# A helical minibinder at the two-cysteine site of a thioredoxin

A tryptophan, with its broad indole ring, lies just ahead of the two-cysteine motif in this target, a thioredoxin family protein from Cellvibrionaceae. Around it are hydrophobic loop residues and helices bearing polar and basic side chains. Every structure and binding outcome below is a computational prediction, and none comes from an assay.

Target sequence: MTTETSSPSEKQQDELPLETNSWLSGLRSWLVFGVIATALYFGNVELQTYLGKQAMQKVGFAELTLEQALQIAGEQNKLVLADMSAIWCPSCRKLDREVLSQPIVNKAIKRDYVFVRIEYESAAGKAFQEQYAVSVFPTLLVLNPDGEKIRNIGLTFDKDEFIRRLSL

Starting binder, 78 residues: DHEIEFQKKLLEINKKLAEIYDEEMMKIMEEIEEEEKKGEKGKKKVEKLREKYTFYQQVSQLLQMQIMLIEFRLAASP

Predicted structure:
């Protein structure tokens, strides 16, 4: 794209100091800024993914599909706690660190629920969104063994409040 | 001395901002749940709330990146 160049500070032409292809230099600065900002964004995404994988490993829940969790819940007379999250999502990782990995919360979940995590960007995540009419993450639903939604836990980063919402 | 203290204050402010956005996201999710109970009547509002939630989520991600950068600067200080 070739556009008419206007000097950014052509107020005083005797200021020889500002001659150096200023509009082209300005475009380069914006392009460099854009590249750096993009790299920082993706670097943060990868960092959050790494931290999320570590946090999930510390929580110690078995990897199940929703179908498997429903079957196990039926066999054990439990409910399903379904957590739709995105691995790169900082709020999802904060929930892992401050709530789900806490020993008292973890024990409360394992006592009364079969836990399943559903990745937002997976095919299972898309099916979950359609089935339960949800579109934001993290979303935590309590399901009966037939897969019917009983309630939405909502979002809280307070472990005591989370346990209260689990207690039924 | 003053530079480090300024960076610590910036870190505190950014962490408080991130908490505010997290609290707003919690409120928006509660609003979405209430509007979804209305079925068709709440559908337009749910869509607006989802857009707001996504925006706040993006801001929260940027705040976390800024917090990380400040923490790196502080860790590199003698």
């Amino acid at each position: 794209m070739t556009t008419e160049t206007s000097s950014p500070s052509e107020k005083q032409q005797d200021e020889l100091p500002l001659e150096t292809n200023s509009w082209l230099s300005g475009l380069r600065s914006w392009l460099v800024f854009g590249v750096i900002a993009t790299a920082l964004y993706f670097g943060n995404v990868e960092l959050q993914t790494y931290l999320g994988k570590q946090a999930m490993q510390k929580v110690g829940f078995a990897e199940l599909t929703l179908e498997q969790a429903l079957q196990i819940a039926g066999e054990q007379n439990k409910l399903v706690l379904a957590d739709m999250s995105a691995i790169w999502c900082p709020s999802c990782r904060k929930l892992d660190r401050e709530v789900l990995s806490q020993p008292i919360v973890n024990k409360a979940i394992k006592r009364d629920y079969v836990f399943v995590r559903i990745e937002y960007e997976s095919a299972a995540g898309k099916a979950f969104q359609e089935q339960y009419a949800v579109s934001v993450f993290p979303t935590l639903l309590v399901l009966n063994p037939d897969g019917e939604k009983i309630r939405n836990i909502g979002l809280t980063f307070d472990k005591d409040e989370f346990i209260r919402r689990l207690s039924l | 001395d003053h530079e480090i203290e300024f960076q610590k204050k910036l870190l505190e402010i950014n962490k408080k901002l991130a908490e505010i956005y997290d609290e707003e996201m919690m409120k928006i999710m509660e609003e979405i749940e209430e509007e979804e109970k209305k079925g068709e009547k709440g559908k337009k509002k749910v869509e607006k709330l989802r857009e707001k939630y996504t925006f706040y989520q993006q801001v929260s991600q940027l705040l976390q990146m800024q917090i990380m950068l400040i923490e790196f600067r502080l860790a590199a200080s003698p």

The binder's first helix starts out along the target's Leu155 and Phe157, while its second runs past the target's Phe137, Trp88 and Pro90 to Leu47. Every swap is in the binder. Each mutant is built on and compared with the reference, the best design up to that point.

## The flanks of the two helices

The Met65→Gln mutant is predicted to engage the target less strongly than the reference does. Met65, on the second helix, rests against the target's Leu40 and Asn44, and the mutant has no reliable docked position. Glutamine is similar in length but polar, so it may be a poor cover for the leucine.

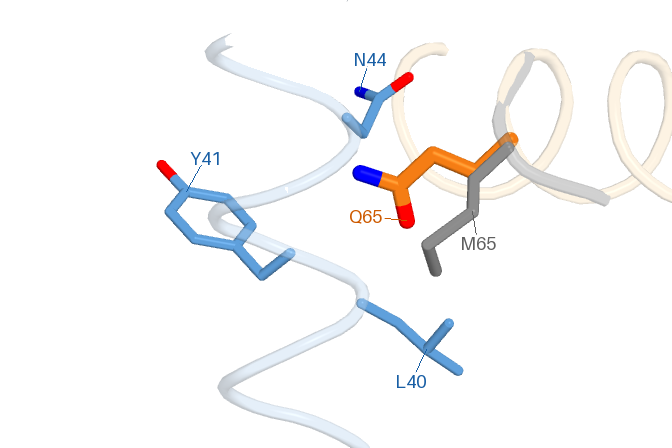
Met65→Gln, laid onto the earlier pose near target Leu40, Tyr41 and Asn44, with the old side chain gray, the new one orange and target residues blue. Only one of the repeated predictions is pictured each time, with dashes for its possible hydrogen bonds; the text goes by what most predictions agree on, which may be fewer bonds.

For Met25→Tyr, the predicted binding outlook is negative. This first-helix methionine only grazes the target's Ser91, yet with tyrosine the binder finds no convincing placement. A rigid ring might crowd the interface, though so faint a starting contact explains little.

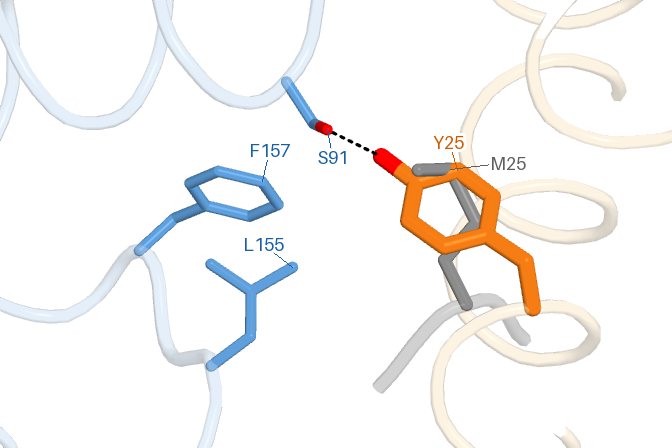
Met25→Tyr with target Ser91, Leu155 and Phe157.

Glu33→Asp/Met65→Gln/Met68→His seems to hurt predicted binding. Glu33 merely brushes the target's Asn152, but the two methionines cover its Leu40, Asn44 and Leu47. The complex becomes uncertain, plausibly because both nonpolar contacts turn polar. Met65→Gln is already unfavorable alone, so the other swaps cannot be judged.

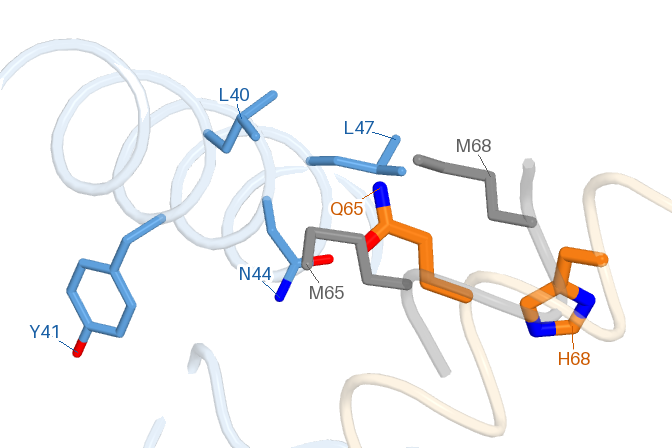
Met65→Gln and Met68→His with target Leu40, Tyr41, Asn44 and Leu47.

With Asp22→Asn applied, modelled binding is reduced. Asp22, on the first helix, forms a salt bridge with the target's Lys94 and lies against its Phe157. Asparagine keeps the shape but removes the charge, and no dependable pose remains. The charge probably helps to position this starting design.

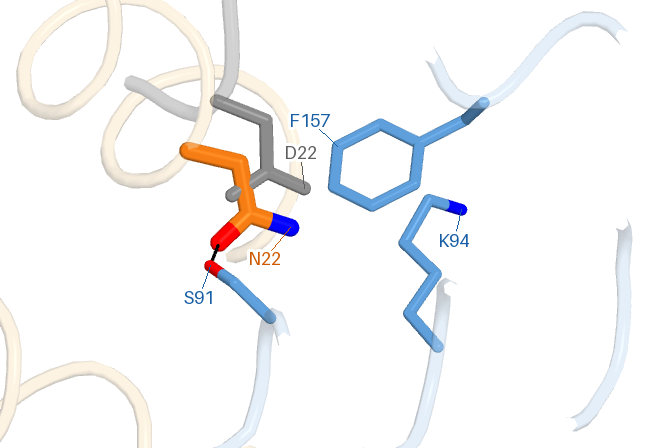
Asp22→Asn with target Ser91, Lys94 and Phe157.

## Around the target's Val136 and Phe137 loop

The short version for Tyr53→Glu is worse predicted binding. From the second helix, Tyr53 leans on the target's Val136 and Phe137 and hydrogen-bonds to the Phe137 backbone. The mutant cannot be placed with confidence, perhaps because a carboxylate is costly to bury against hydrophobic residues.

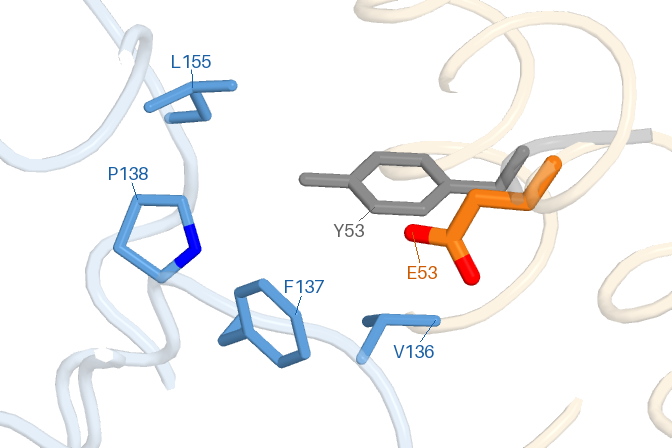
Tyr53→Glu, laid onto the earlier pose near target Val136, Phe137, Pro138 and Leu155.

The Asp22→Val/Arg50→Lys/Tyr53→Leu mutant is expected to hold the target less strongly than the reference does. Valine cannot pair with the target's Lys94, and leucine cannot make the tyrosine's backbone hydrogen bond. Lysine also shortens the side chain that hydrogen-bonds to the target's Ser135. The docking is unresolved, and any of the three could be responsible.

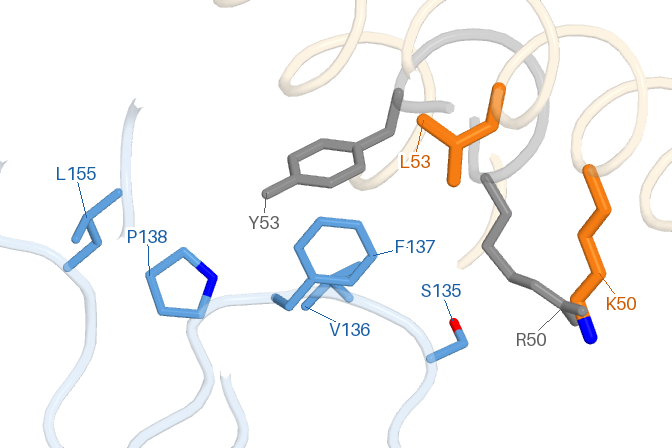
Tyr53→Leu and Arg50→Lys with target Ser135, Val136, Phe137 and Leu155.

For Met25→Ser, the computed outlook is negative. Again there is no trustworthy pose. Both a larger and a smaller residue now fare worse here, which the light touch of Met25 on the target's Ser91 does not explain. Methionine may simply support the binder's helix better than either.

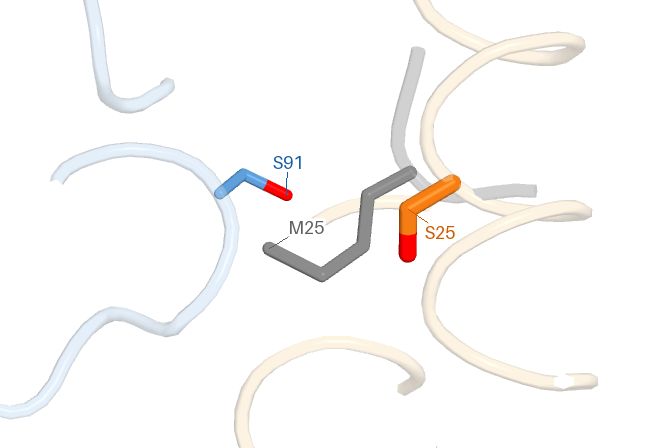
Met25→Ser with target Ser91.

Met29→His appears to help predicted binding, and this mutant becomes the reference. Methionine on the first helix contacts the target's Val136, Gly154 and Leu155. Histidine keeps Val136 and Leu155 and adds a hydrogen bond to the backbone of the target's Pro138. Its compact ring seems to suit a spot where a polar backbone group lies among nonpolar side chains.

Nearby, the binder's Ile32 reaches target Val136, and its Glu33 and Glu36 gain hydrogen bonds to target Asn152 and Ser135. The binder's Tyr53 and Gln61 lose their packing against target Phe137 and Trp88, respectively.

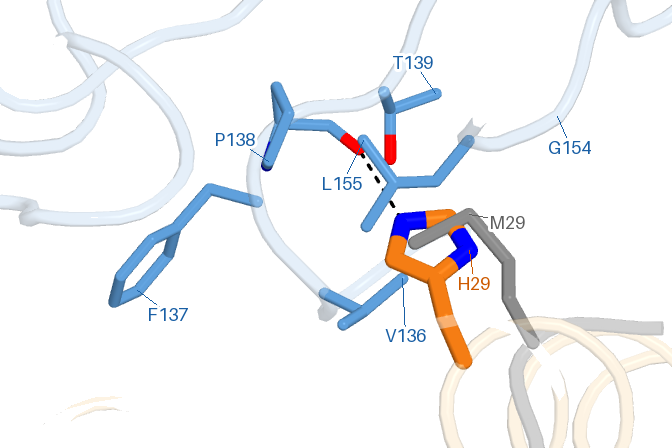
Met29→His with target Val136, Pro138, Gly154 and Leu155.

With Met26→Asn/His29→Ile/Tyr53→Lys/Gln57→Leu applied, predicted binding is greatly reduced. Isoleucine and leucine cannot keep the hydrogen bonds to the target's Pro138 backbone and Ser91. Meanwhile, asparagine and lysine bring polar groups toward its Leu155 and Val136. No credible complex emerges, and the mismatch may be spread over several positions.

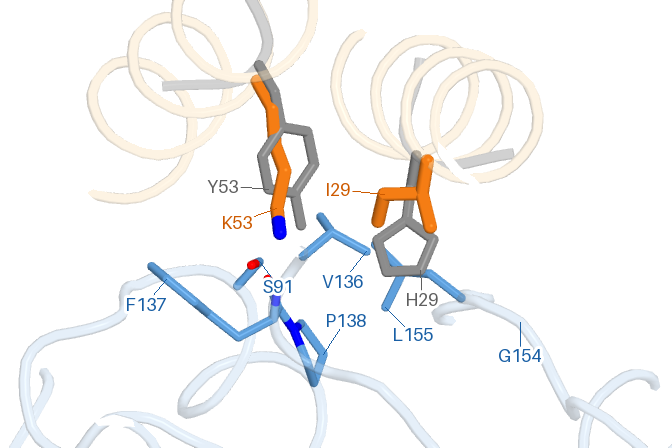
His29→Ile and Tyr53→Lys, laid onto the earlier pose near target Ser91, Val136, Pro138 and Leu155.

In short, His29→Tyr gives much worse predicted binding, with no well-defined pose. Tyrosine is aromatic and can donate a hydrogen bond, but its hydroxyl sits much farther out than histidine's ring nitrogens. It probably cannot fit beside the target's Val136 and Leu155 while reaching the Pro138 backbone.

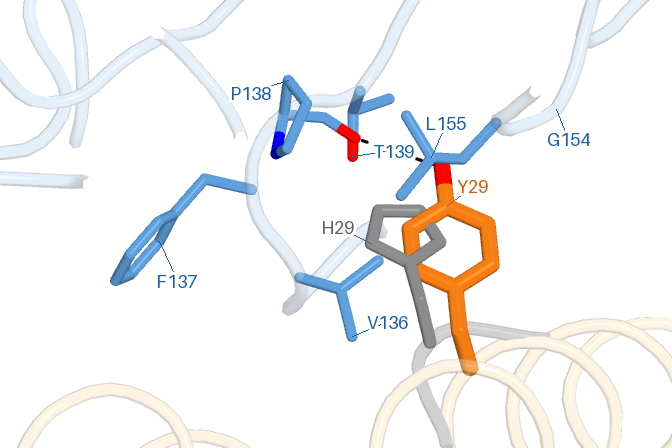
His29→Tyr with target Val136, Pro138 and Leu155.

## Across the target's Trp88 and Pro90

The Gln61→Ser mutant is predicted to engage the target far more strongly, and it takes over as the reference. Gln61, on the second helix, rests on the target's Pro90, whereas serine hydrogen-bonds to its Asn44 and contacts its Gln48.

The shorter side chain may let the helix settle closer. The binder's Ser60 now meets target Pro90, its Gln57 bonds to the target's Ser91 backbone, and its Tyr53 regains target Phe137. The first helix gives up contacts with target Thr156 and, at binder Asp22, with target Phe157.

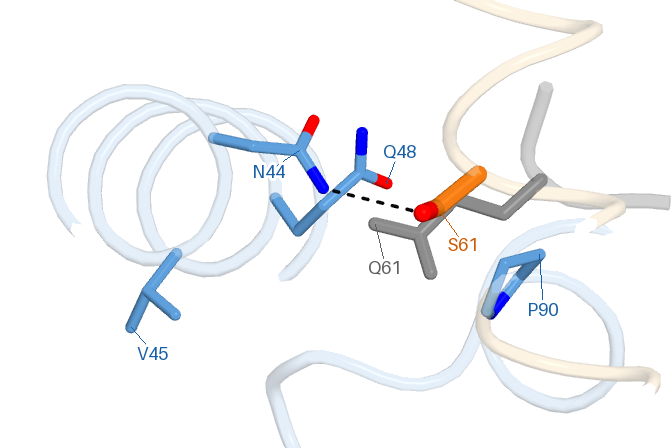
Gln61→Ser with target Asn44, Gln48 and Pro90.

For Lys48→Glu/Arg50→Lys/Ser60→Leu/Ser61→Leu, the predicted outlook is strongly negative. Binder position 48 has no lasting target contact with either residue. Lys50 stays on the target's Ser135 but lacks the arginine's hydrogen bond to its Tyr120. Leu60 still meets target Pro90, while Leu61 loses the bond to target Asn44 and only skims Gln48 and Trp88. Two leucines could hold the helix away, though no swap is isolated.

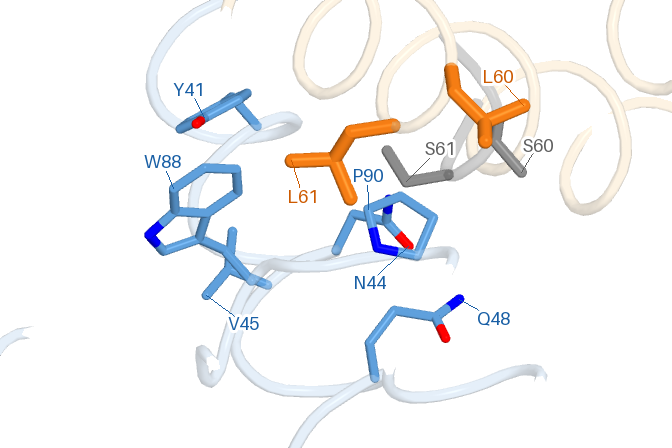
Ser61→Leu and Ser60→Leu with target Asn44, Gln48, Trp88 and Pro90.

Met26→Val/Tyr53→Ser/Gln57→His seems to improve predicted binding, and all three swaps pass into the reference. Val26 keeps the methionine's contacts with the target's Leu155 and Phe157. Ser53 hardly reaches target Val136 and gives up the tyrosine's hydrogen bond to the target's Phe137 backbone. His57 now makes that bond and lies against target Trp88 and Phe137, dropping the glutamine's bonds to target Ser91.

The backbone bond thus changes hands, perhaps because shrinking position 53 makes room for the histidine. The binder's Met25 and Arg50 also gain contacts while its Glu33 and Glu36 lose some, so the credit belongs to the set.

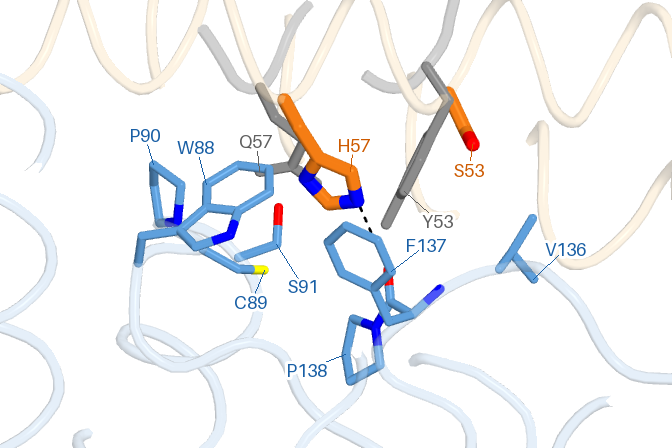
Gln57→His and Tyr53→Ser with target Trp88, Ser91, Val136 and Phe137.

With Asp22→Ser/His29→Phe/Leu62→Phe/Gln64→Met applied, computed binding drops sharply. Phe29 touches more of the target's loop but cannot hydrogen-bond to its Pro138 backbone. Ser22 loses the bond to target Ser91 and the salt bridge to target Lys94, which the binder's Glu19 picks up. Phe62 loses a faint touch on target Asn44, and Met64 leaves target Pro90. Broader packing apparently does not repay these combined losses.

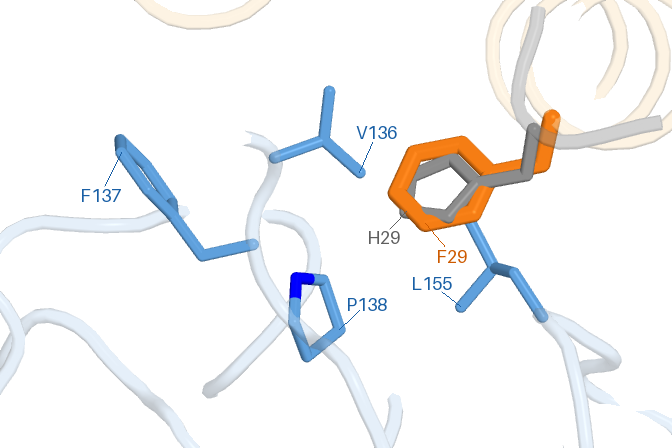
His29→Phe with target Val136, Phe137, Pro138 and Leu155.

The short version for Ser60→Gly is much worse predicted binding. Ser60 sits against the target's Pro90, which glycine scarcely reaches. Lost packing and a more flexible helix could both matter in this reference, although the penalty is large for so small a change in contact.

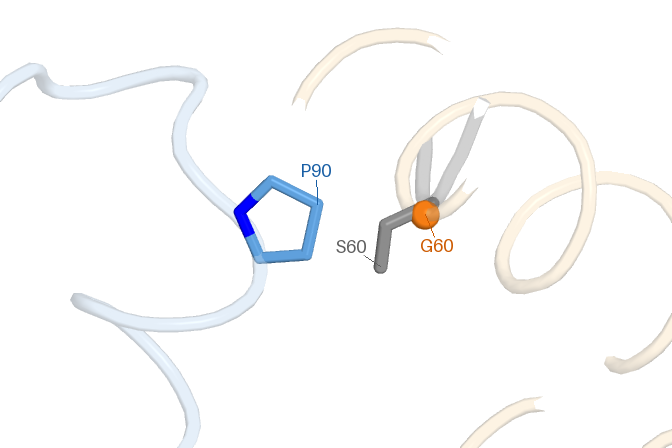
Ser60→Gly with target Pro90.

The His57→Phe mutant is expected to engage the target far less strongly than the reference does. Phenylalanine contacts the target's Cys89 and Phe137 but loses Trp88 and the hydrogen bond to the Phe137 backbone. The binder's Arg50 also slips off target Val136. As at position 29, histidine's value seems to lie in carrying a polar atom within a small ring.

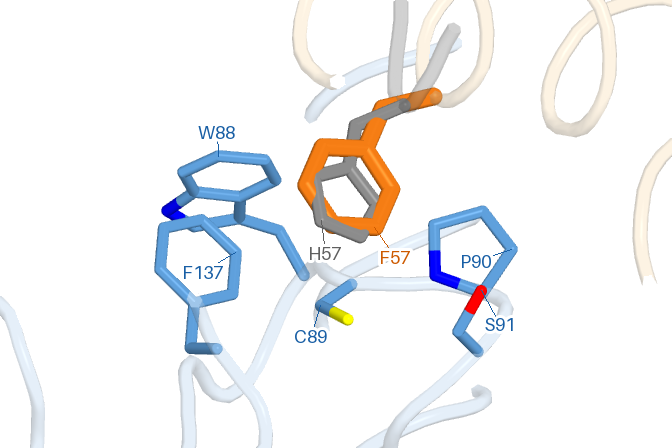
His57→Phe with target Trp88, Cys89 and Phe137.

## The charged rim and the neighboring loops

For Lys16→Glu/Met25→Gln/Ser60→Gly/Gln64→Asp, the predicted outlook is positive, and this mutant becomes the reference. Asp64, on the second helix, trades the glutamine's contact with target Pro90 for a salt bridge with target Arg93. Position 16 stays clear of the target, Gln25 loosens the methionine's hold on target Leu155, and Gly60 again only grazes target Pro90. The binder's Asp22 loses its salt bridge to target Lys94, and its Ser61 loses the bond to target Asn44.

The new charge pair is a plausible source of the gain, but it is never tested alone. Ser60→Gly is strongly unfavorable by itself, so its effect is evidently offset or altered by the other swaps.

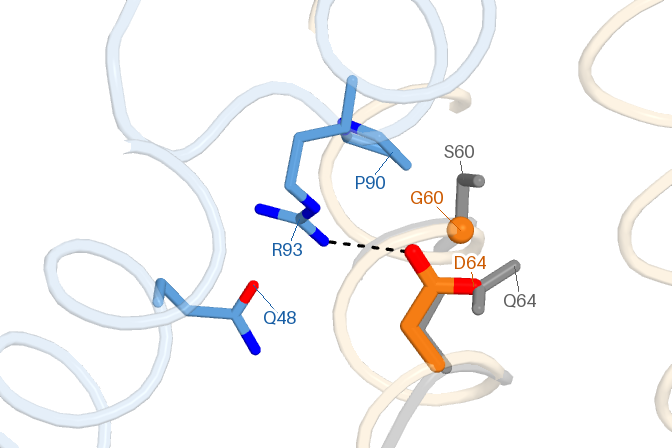
Gln64→Asp and Ser60→Gly with target Gln48, Pro90 and Arg93.

Val26→Met/Ile32→Tyr/His57→Met appears to hurt predicted binding badly. Met26 adds a contact with the target's Thr156, and Tyr32 keeps target Val136 while gaining hydrogen bonds to target Ala133 and Ser135. The binder's Asp22 regains its Lys94 salt bridge but loses target Ser91, and its Arg50 leaves target Val136. Met57 gives up target Trp88 and the Phe137 backbone bond. That loss echoes His57→Phe and may outweigh the additions.

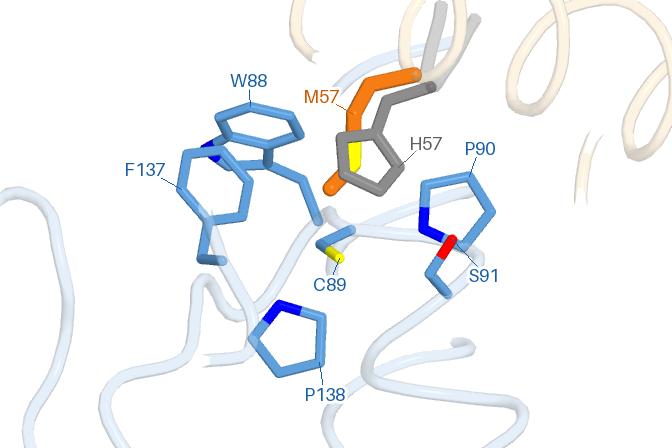
His57→Met with target Trp88, Cys89, Pro90 and Phe137.

## What the target asks of a binder

The best design overall is the Lys16→Glu/Met25→Gln/Ser60→Gly/Gln64→Asp mutant, which also carries His29, Ser61, Val26, Ser53 and His57 from earlier swaps. It is predicted to bind far better than the starting design, with a confidently modelled interface.

Final binder: DHEIEFQKKLLEINKELAEIYDEEQVKIHEEIEEEEKKGEKGKKKVEKLREKSTFYHQVGSLLDMQIMLIEFRLAASP

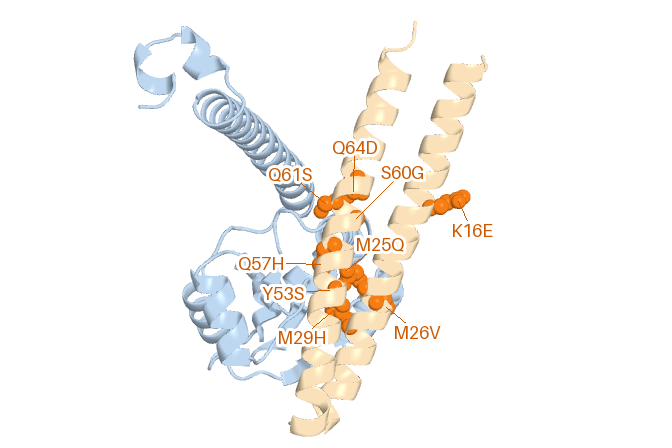
The whole final complex, with the target pale blue, the binder pale orange and side chains that differ from the start as orange spheres.

The predictions favor compact rings that can both pack and hydrogen-bond to the target's loop backbone. The binder's His29 does this at target Pro138, between Val136 and Leu155. Its His57 does so at target Phe137, beside Trp88 and Cys89, with a small residue accompanying it at binder position 53.

They also favor a small side chain at binder position 61, where serine ends up hydrogen-bonded to the target's Gln48 and Trp88 backbone. Nonpolar binder residues cover the hydrophobic patches: Val26 on target Leu155 and Phe157, Ile32 on target Val136, and Met65 and Met68 on target Leu47. The binder's Arg50 lies along target Ser135 and Val136. Acidic residues suit the rim, with binder Asp64 pairing with target Arg93, and binder Asp22 bonding to target Ser91 beside Lys94.

The predictions disfavor larger rings or purely nonpolar replacements for either histidine, glutamate at binder position 53, glutamine at 65, and removal of the charge at 22. Bulk at 60 and 61 is suspect, and glycine at 60 is tolerated only alongside other swaps. Across these mutants, preserving the two hydrogen bonds to the target's loop backbone appears to matter more than adding contacts around them.